The target is bacteriophage lambda head decoration protein D, from Betaproteobacteria.

Target sequence: MTTALLNGRWAYRSFHHAPIVIVDGQVAGTPELAQPWSPPGVLDATTDAGGRVTGTLTFGPGIALKVDGHVRAASETAPASIELVGAGLGSVNRIKGYFVPGSDHVVGTILCVANDLLKLPNGTVGPFVLHPQKAA

Starting binder: GDYYFKEIEEIIGDKAVFNLNFSNLKDEDEIEDVIDKVKEVLKGKDAFLDFTPGKYGLLQVLAIVPKEFQDALKKVKEVFR

Folding the sequences together gives this model.
């Protein structure tokens, strides 16, 4: 059993699909590959002994979300996981991910609950990846 | 029905990880059909699967499998052509 902790600095990237518009039973336009949800970000996080995560997900000067949630240890049926809320600047997102066994990556799904900053529709989902940044 | 998906696939360590984003799913029955089809294709594999429905007919599928089973992911894609 490995206790996975979401501590320190992590590189963050995510993507989303725009909702598809249907006109007369046909897709209006070509669905793109996932668009970047945001510029690449940095998660600075601390996980306490009980598994609670607090931190900041930053995308640029003055553009940051406060992060709060939990890390859960791996079980017989699932990898170690994270469940976080990132909120700020009129944006609320739920982040659910899993530590890929044998690696230092977390992969998962981000769900938009509200996003006034990027004006994304509520309910937009897409993948994200986190991996550690090396401390100096 | 007439639904669409896009994929991102990556080898991470000894795992194949892929994300499928389905869109234009008409209702809960189509969402469950996608879920059931993915589970059936990967039945008996050492696969971790996570499904996240969005709004507007969106479904995000995460699969983590041993990389020697990467071809099973191609079969998933064929089911949804």
């Amino acid at each position: 059993m490995t206790t996975a902790l979401l501590n320190g600095r992590w590189a963050y990237r995510s993507f989303h699909h725009a909702p598809i518009v249907i006109v007369d039973g046909q897709v209006a336009g070509t669905p793109e590959l996932a668009q970047p949800w945001s510029p690449p970000g940095v998660l600075d996080a601390t996980t306490d002994a009980g598994g609670r995560v607090t931190g900041t997900l930053t995308f640029g000067p003055g553009i940051a979300l406060k992060v709060d949630g939990h890390v859960r240890a791996a079980s017989e049926t699932a990898p170690a996981s994270i469940e976080l809320v990132g909120a700020g600047l009129g944006s609320v997102n739920r982040i659910k991910g899993y530590f890929v066994p044998g690696s230092d990556h977390v992969v998962g799904t981000i769900l938009c609950v509200a996003n006034d900053l990027l004006k994304l529709p509520n309910g937009t989902v897409g993948p994200f990846v986190l991996h550690p940044q090396k401390a100096a | 029905g007439d639904y669409y998906f896009k994929e991102i696939e990556e080898i991470i360590g000894d795992k194949a990880v892929f994300n499928l984003n389905f869109s234009n799913l008409k209702d809960e029955d189509e969402i469950e059909d996608v879920i059931d089809k993915v589970k059936e294709v990967l039945k008996g594999k050492d696969a971790f699967l996570d499904f996240t429905p969005g709004k507007y007919g969106l479904l995000q599928v995460l699969a983590i499998v041993p990389k020697e089973f990467q071809d099973a992911l191609k079969k998933v894609k064929e089911v949804f052509r």

The structures here are predictions, and every statement about binding is computed from them rather than measured.

## Positions 14 and 62

What happens when D14E and L62Q go into the starting binder together? The variant is predicted to bind far more weakly. It has no reliable modelled pose, so only the old contacts can guide us. The binder's Asp14, in a loop, only grazes the target's Pro101, while Leu62, on the fourth strand, rests against the target's Tyr98 and Val107. A polar amide in that hydrophobic patch is the likelier problem, though the changes are not tested apart. The starting design remains the incumbent, the best so far.

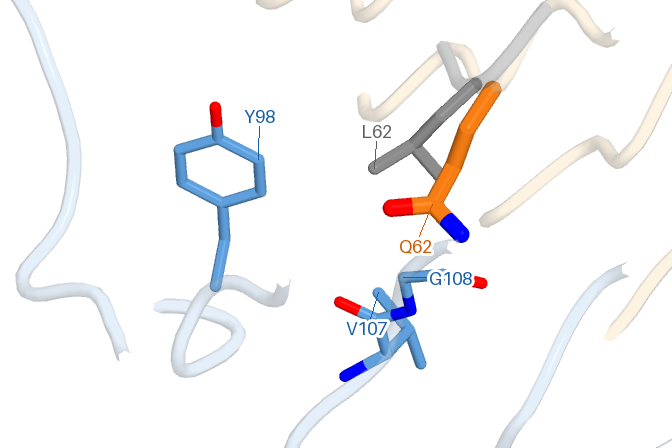
L62Q with the variant laid onto the earlier design's pose, showing the old side chain in gray, the new one in orange and the target's Tyr98, Val107 and Gly108 in blue. Throughout, dashed lines are the polar contacts of just the one model drawn; the text follows the consensus of the predictions, so the two can differ.

## Arginine at 54

How does G54R fare? This change is predicted to impair binding severely, and the variant's placement on the target is uncertain. Gly54, on the binder's third strand, lightly brushes the target's Gly123 and Val125. Glycine needs almost no room and allows unusual backbone angles, so a long, charged arginine may crowd the site or strain the strand.

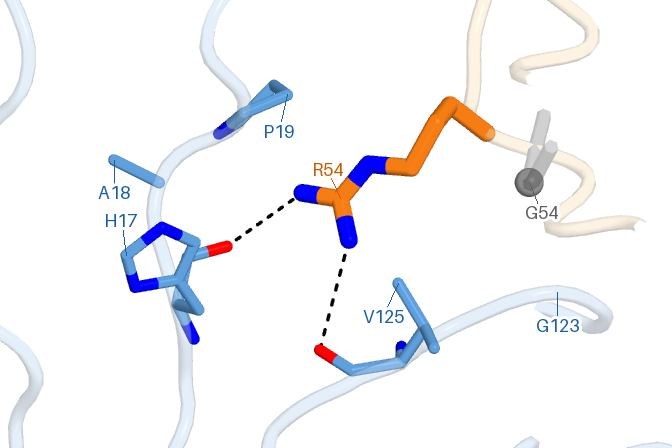
G54R near the target's His17, Gly123 and Val125.

## Positions 4 and 50

What do Y4F and D50N do as a pair? The variant is predicted to bind more weakly, with no dependable pose. In the incumbent, Tyr4 on the first strand touches the target's Ile20. Asp50, on the third, forms a salt bridge with the target's Lys96 and a hydrogen bond with its Tyr98. Asparagine keeps roughly the same shape but gives up the charge that the bridge requires. That is a plausible cause, but Tyr4's missing hydroxyl could matter too.

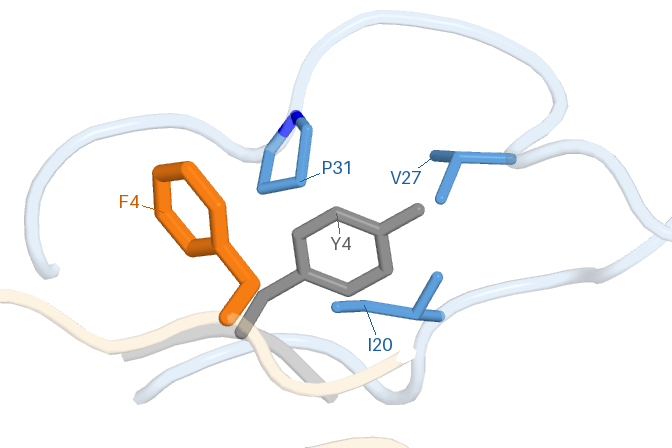
Y4F, with the variant laid onto the earlier design's pose, near the target's Ile20, Val27 and Pro31.

## Phenylalanine at 12

What is the effect of I12F? Much weaker binding is predicted. Ile12, on the binder's first strand, sits against the target's Val100 and His105. Phenylalanine is also hydrophobic, but its rigid ring may not fit a space that suits a branched aliphatic chain. The variant's pose is too uncertain to confirm a clash.

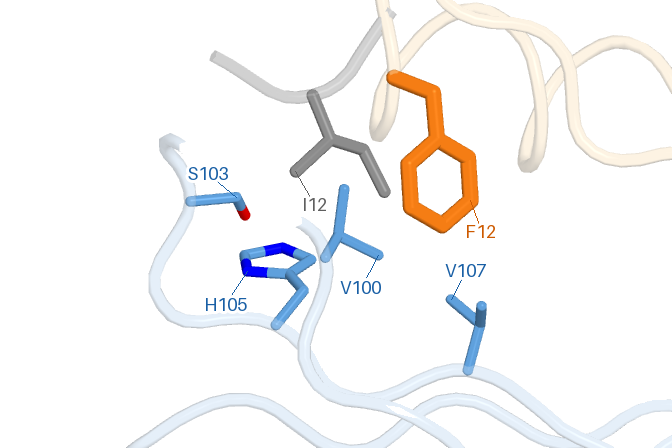
I12F beside the target's Val100, Ser103, His105 and Val107.

## Tyrosine at 48

How does the binder respond to F48Y? The change is predicted to impair binding, and no trustworthy pose emerges. Phe48, on the binder's third strand, lies against the target's Ala78, Pro79 and Tyr98. Tyrosine adds just a hydroxyl, which suggests that this largely nonpolar site is particular about the size or polarity of the ring it holds.

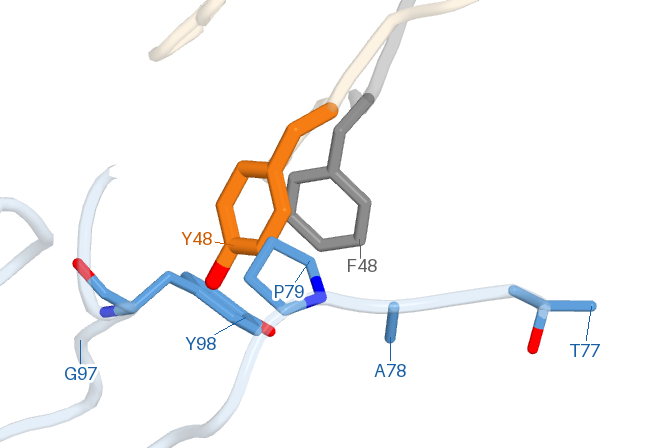
F48Y, with the variant laid onto the earlier design's pose, beside the target's Ala78, Pro79 and Tyr98.

## Positions 8 and 62

What if I8L accompanies L62Q? This variant is predicted to bind far more weakly and cannot be placed with confidence. The binder's Ile8, on the first strand, has only faint contact with the target's Phe15 and Pro127, and leucine is a close relative. Two large predicted losses now share L62Q, adding to the suspicion that the target's Tyr98 and Val107 need a hydrophobic partner.

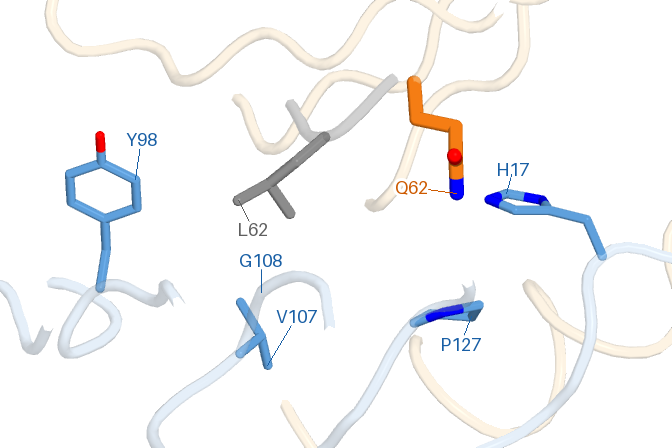
L62Q near the target's Tyr98, Val107 and Gly108.

## Positions 55 and 64

Where do K55E and I64V take the design? Together they are predicted to impair binding sharply, leaving the pose unresolved. Lys55, on the binder's third strand, lies against the target's Gly123 and shares a backbone-to-backbone hydrogen bond with it. Ile64, on the fourth, skims the target's Tyr98 and Val107. Glutamate reverses a charge but could still make that backbone bond, and valine removes just one carbon, so the old contacts offer no clear explanation.

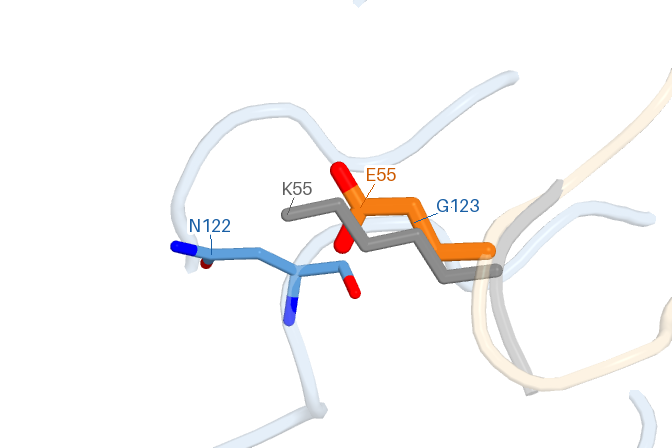
K55E, with the variant laid onto the earlier design's pose, next to the target's Asn122 and Gly123.

## Positions 48 and 53

What comes of combining F48A with P53D? The pair is predicted to impair binding, and the modelled pose is unreliable. Alanine removes the binder's ring from the target's Ala78, Pro79 and Tyr98, probably leaving that patch poorly covered. Pro53, further along the binder's third strand, has no consistent target contact, although replacing it could loosen the backbone. Either change may contribute.

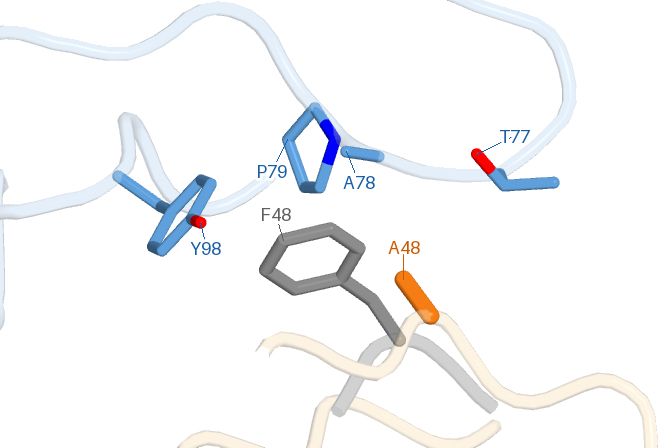
F48A beside the target's Thr77, Ala78, Pro79 and Tyr98.

## Phenylalanine at 56

What does Y56F do? The variant is predicted to bind much more tightly and becomes the incumbent. Tyr56, in the loop between the binder's third and fourth strands, lay against the target's Pro19 and Pro121. Phe56 keeps Pro121 and trades Pro19 for the target's Ile22. Without its hydroxyl, the ring may settle more easily among these nonpolar side chains.

Other contacts shift too. The binder's Asn21 gains a hydrogen bond to the backbone of the target's Val125, its Gln60 meets the target's Gly126, and its Tyr4 moves from the target's Ile20 to Thr30. A salt bridge between the binder's Glu10 and the target's Arg13 disappears. The predicted gain may therefore reflect a wider adjustment of the interface.

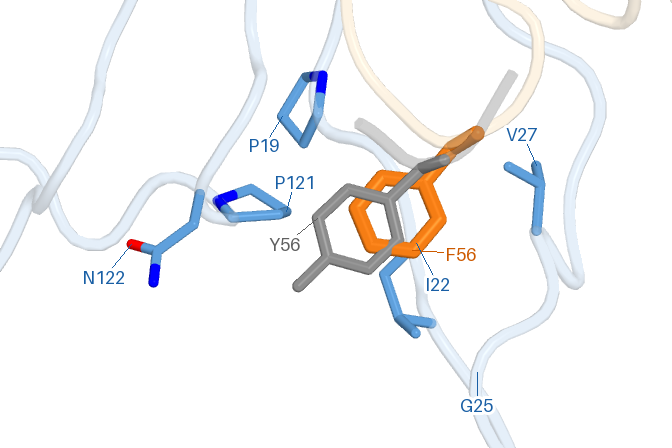
Y56F among the target's Pro19, Ile22, Val27 and Pro121.

## Position 48 with Phe56 in place

How does F48Y behave in the new incumbent? It is predicted to impair binding badly, and this time the contacts can be read. The binder's Tyr48 still touches the target's Ala78, Pro79 and Tyr98, and even adds a hydrogen bond to Tyr98. Elsewhere, the binder's Tyr4, Phe56 and Leu58 lose the target's Thr30, Ile22 and Thr124, respectively. Accommodating the hydroxyl may nudge the whole binder out of position, costing more than one hydrogen bond can repay.

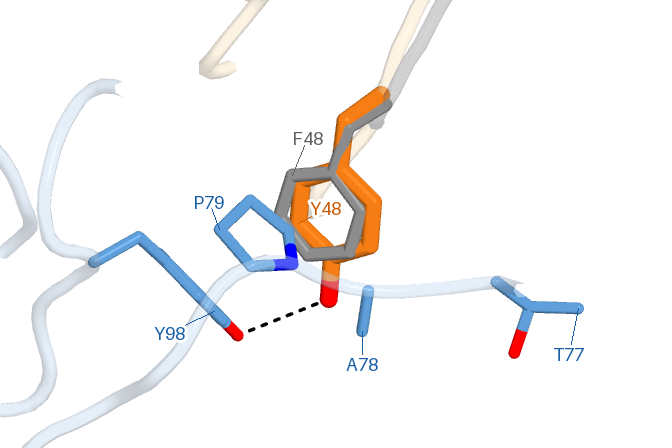
F48Y against the target's Thr77, Ala78, Pro79 and Tyr98.

## Positions 7 and 42

What follows from E7V plus L42F? The pair is predicted to improve binding, and both changes join Y56F in the incumbent. Neither binder position, 7 on the first strand or 42 in the helix, contacts the target consistently before or after. The binder's Asn21 even loses its hydrogen bond to the target's Val125, so the contacts do not explain the gain. Valine favors strands and phenylalanine might fill out the binder's core, but a steadier fold is only a guess, and neither change can be credited alone.

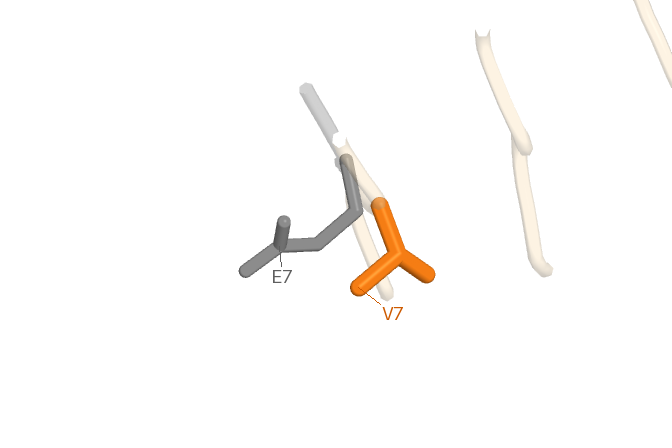
E7V, with no target residue close enough to be drawn.

## Positions 21 and 54

How do N21F and G54V play out? Compared with the incumbent, the variant is predicted to bind more weakly. Phe21, on the binder's second strand, keeps asparagine's contact with the target's His17 and adds Val125. The binder's Val54 presses on the target's Leu111 and Gly123, which glycine only brushed.

Next door, however, the binder's Lys55 loses both its packing and its backbone hydrogen bond with the target's Gly123, and Phe56 loses a contact it has in the incumbent with the target's Val27. Bulk at 54 may push this stretch away, which would fit G54R too, though Phe21 could share responsibility.

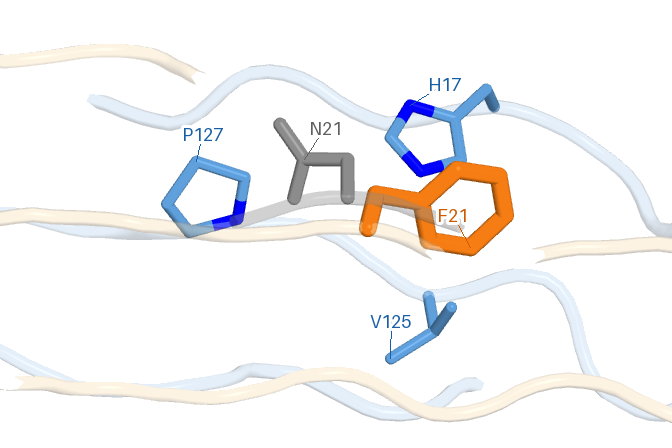
N21F beside the target's His17, Val125 and Pro127.

## Alanine at 62

What does L62A do by itself? It is predicted to impair binding greatly. Alanine is too short to keep leucine's hold on the target's Tyr98 and Val107 and makes no lasting contact. The binder also seems to slip: Tyr4 returns from the target's Thr30 to Ile20, Lys6 picks up the target's His17, and Phe56 and Leu58 let go of the target's Val27 and Thr124. Taken with the glutamine variants, this suggests that position 62 needs both nonpolar character and reach.

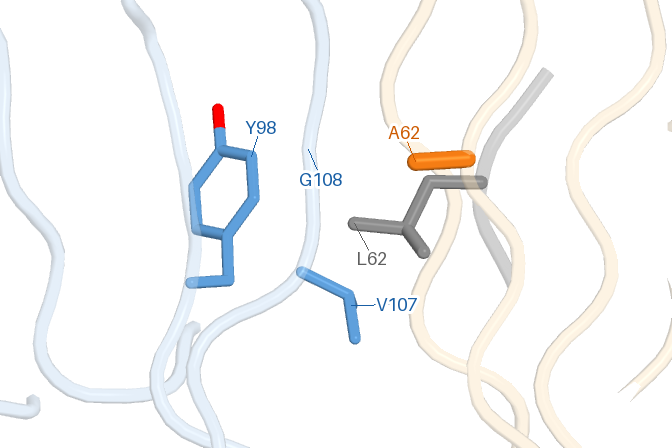
L62A facing the target's Tyr98, Val107 and Gly108.

## Glutamate at 53

What about P53E? Predicted binding is essentially unchanged, so the incumbent stays. The binder's Pro53 has no regular target contact, and glutamate merely grazes the target's Leu111. The position appears to tolerate an acidic residue, hinting that F48A was the costlier half of the earlier pairing with P53D.

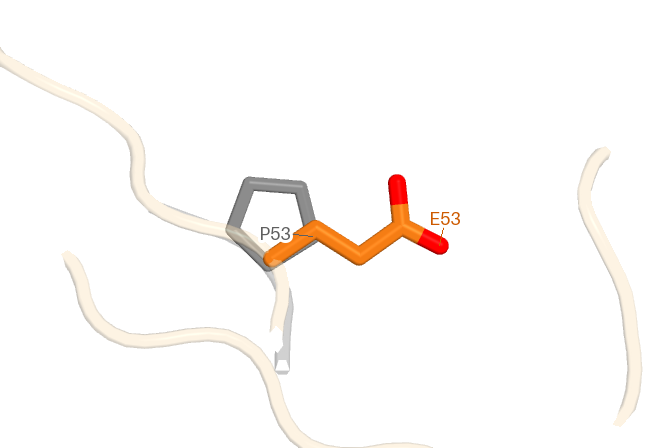
P53E, with no target residue near enough to be drawn.

## Phenylalanine at 23

What happens with S23F? The variant is predicted to bind more weakly. Ser23, on the binder's second strand, makes no sustained target contact, whereas phenylalanine reaches the target's His17, Pro31 and Leu33. Meanwhile, the binder's Asp50 loses its packing against the target's Lys96, and Gln60 loses the target's Gly126. The ring may gain its new contacts at the expense of a closer fit in the middle of the interface.

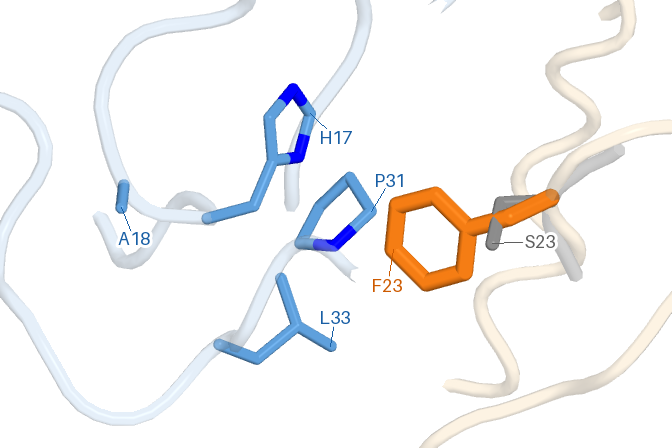
S23F near the target's His17, Ala18, Pro31 and Leu33.

## Positions 48 and 62

How does F48I combined with L62M compare with the incumbent? Far weaker binding is predicted. The binder's Ile48 retains only the target's Pro79, giving up Ala78 and Tyr98. Its Met62 keeps the target's Tyr98 and Val107 and adds Gly108. The binder also loses Thr52's hydrogen bond to the target's Lys96, along with the contacts of Phe56 and Leu58 with the target's Val27 and Thr124. The reduced coverage at 48 looks the likelier cause, but methionine is never tested alone.

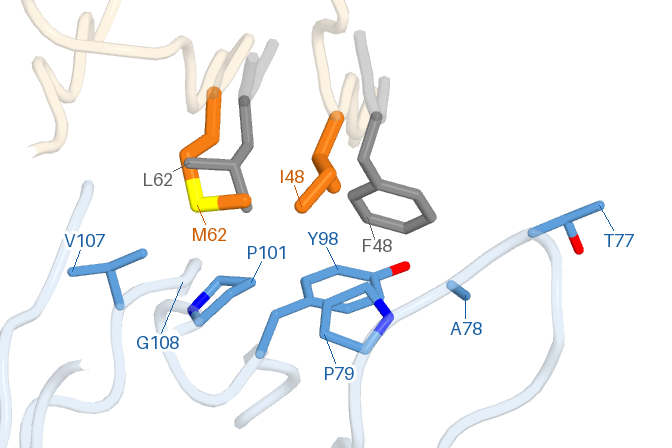
F48I and L62M with the target's Ala78, Pro79, Tyr98, Val107 and Gly108.

## Glutamate at 48

What is the result of F48E? The change is predicted to impair binding heavily, and the variant has no credible pose. It replaces the binder's ring with a carboxylate that would be costly to shield from water against the target's Ala78, Pro79 and Tyr98. Together with the tyrosine, alanine and isoleucine variants, it points to a site that prefers a flat, wholly nonpolar ring.

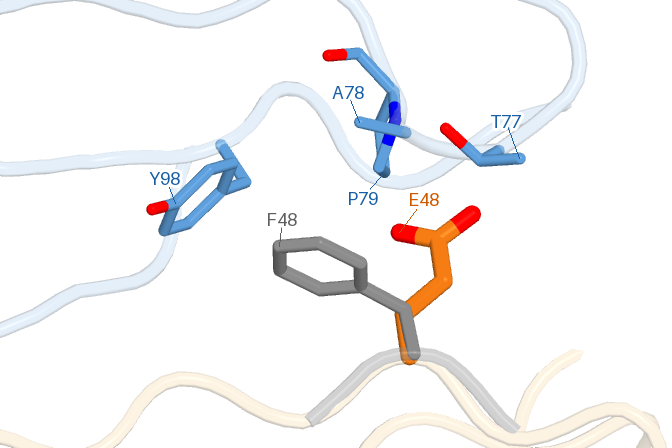
F48E, with the variant laid onto the earlier design's pose, beside the target's Ala78, Pro79 and Tyr98.

## Serine at 58

How does L58S turn out? The variant is predicted to bind about as tightly as the incumbent and is not carried forward. Leu58, on the binder's fourth strand, rests on the target's Thr124 and Val125, while serine just skims Gly123 and Val125. The binder's Asn21 regains its hydrogen bond to the backbone of the target's Val125, which may offset the lost packing. Alternatively, leucine may contribute little here to begin with.

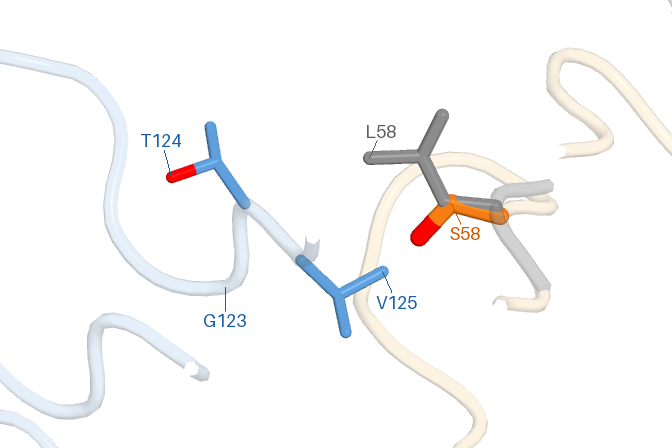
L58S next to the target's Gly123, Thr124 and Val125.

## What this target wants

The best design carries Y56F, E7V and L42F. It is predicted to bind much more tightly than the starting binder, with a confidently modelled interface.

Its sequence: GDYYFKVIEEIIGDKAVFNLNFSNLKDEDEIEDVIDKVKEVFKGKDAFLDFTPGKFGLLQVLAIVPKEFQDALKKVKEVFR

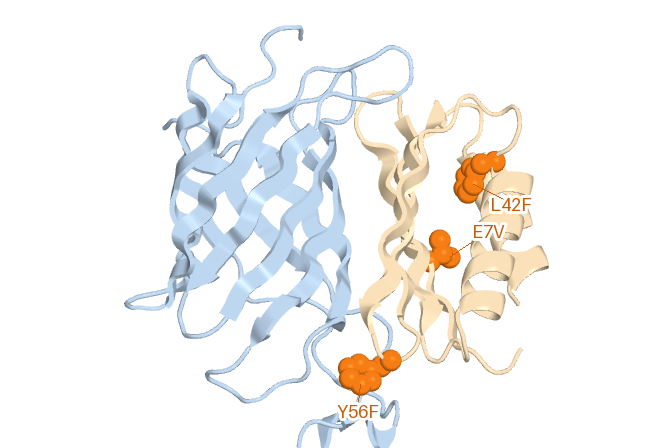
The whole final complex, with the target in pale blue, the binder in pale orange and the side chains that differ from the start as orange spheres.

The predictions favor well-fitted nonpolar side chains at four binder positions. Phe48 covers the target's Ala78, Pro79 and Tyr98, and Leu62 covers its Tyr98 and Val107. Phe56 ends up against the target's Val27 and Pro121, and Ile12 against its Val100 and His105. Both aromatic positions do better with phenylalanine than with tyrosine.

The favored design also keeps a set of polar links. The binder's Asp50 pairs with the target's Lys96 and Tyr98, its Thr52 hydrogen-bonds to the same lysine, and its Lys55 backbone bonds to the target's Gly123. None is tested in isolation, so their individual worth is less certain. Val7 and Phe42 are favored as a pair, without touching the target, while binder positions 53 and 58 tolerate glutamate and serine, respectively.

The predictions argue against small or polar residues at binder positions 48 and 62, a phenylalanine at 12 or 23, and bulk in place of Gly54. On this surface, an added contact can come at the cost of others, so each change is best judged by how the whole binder sits afterwards.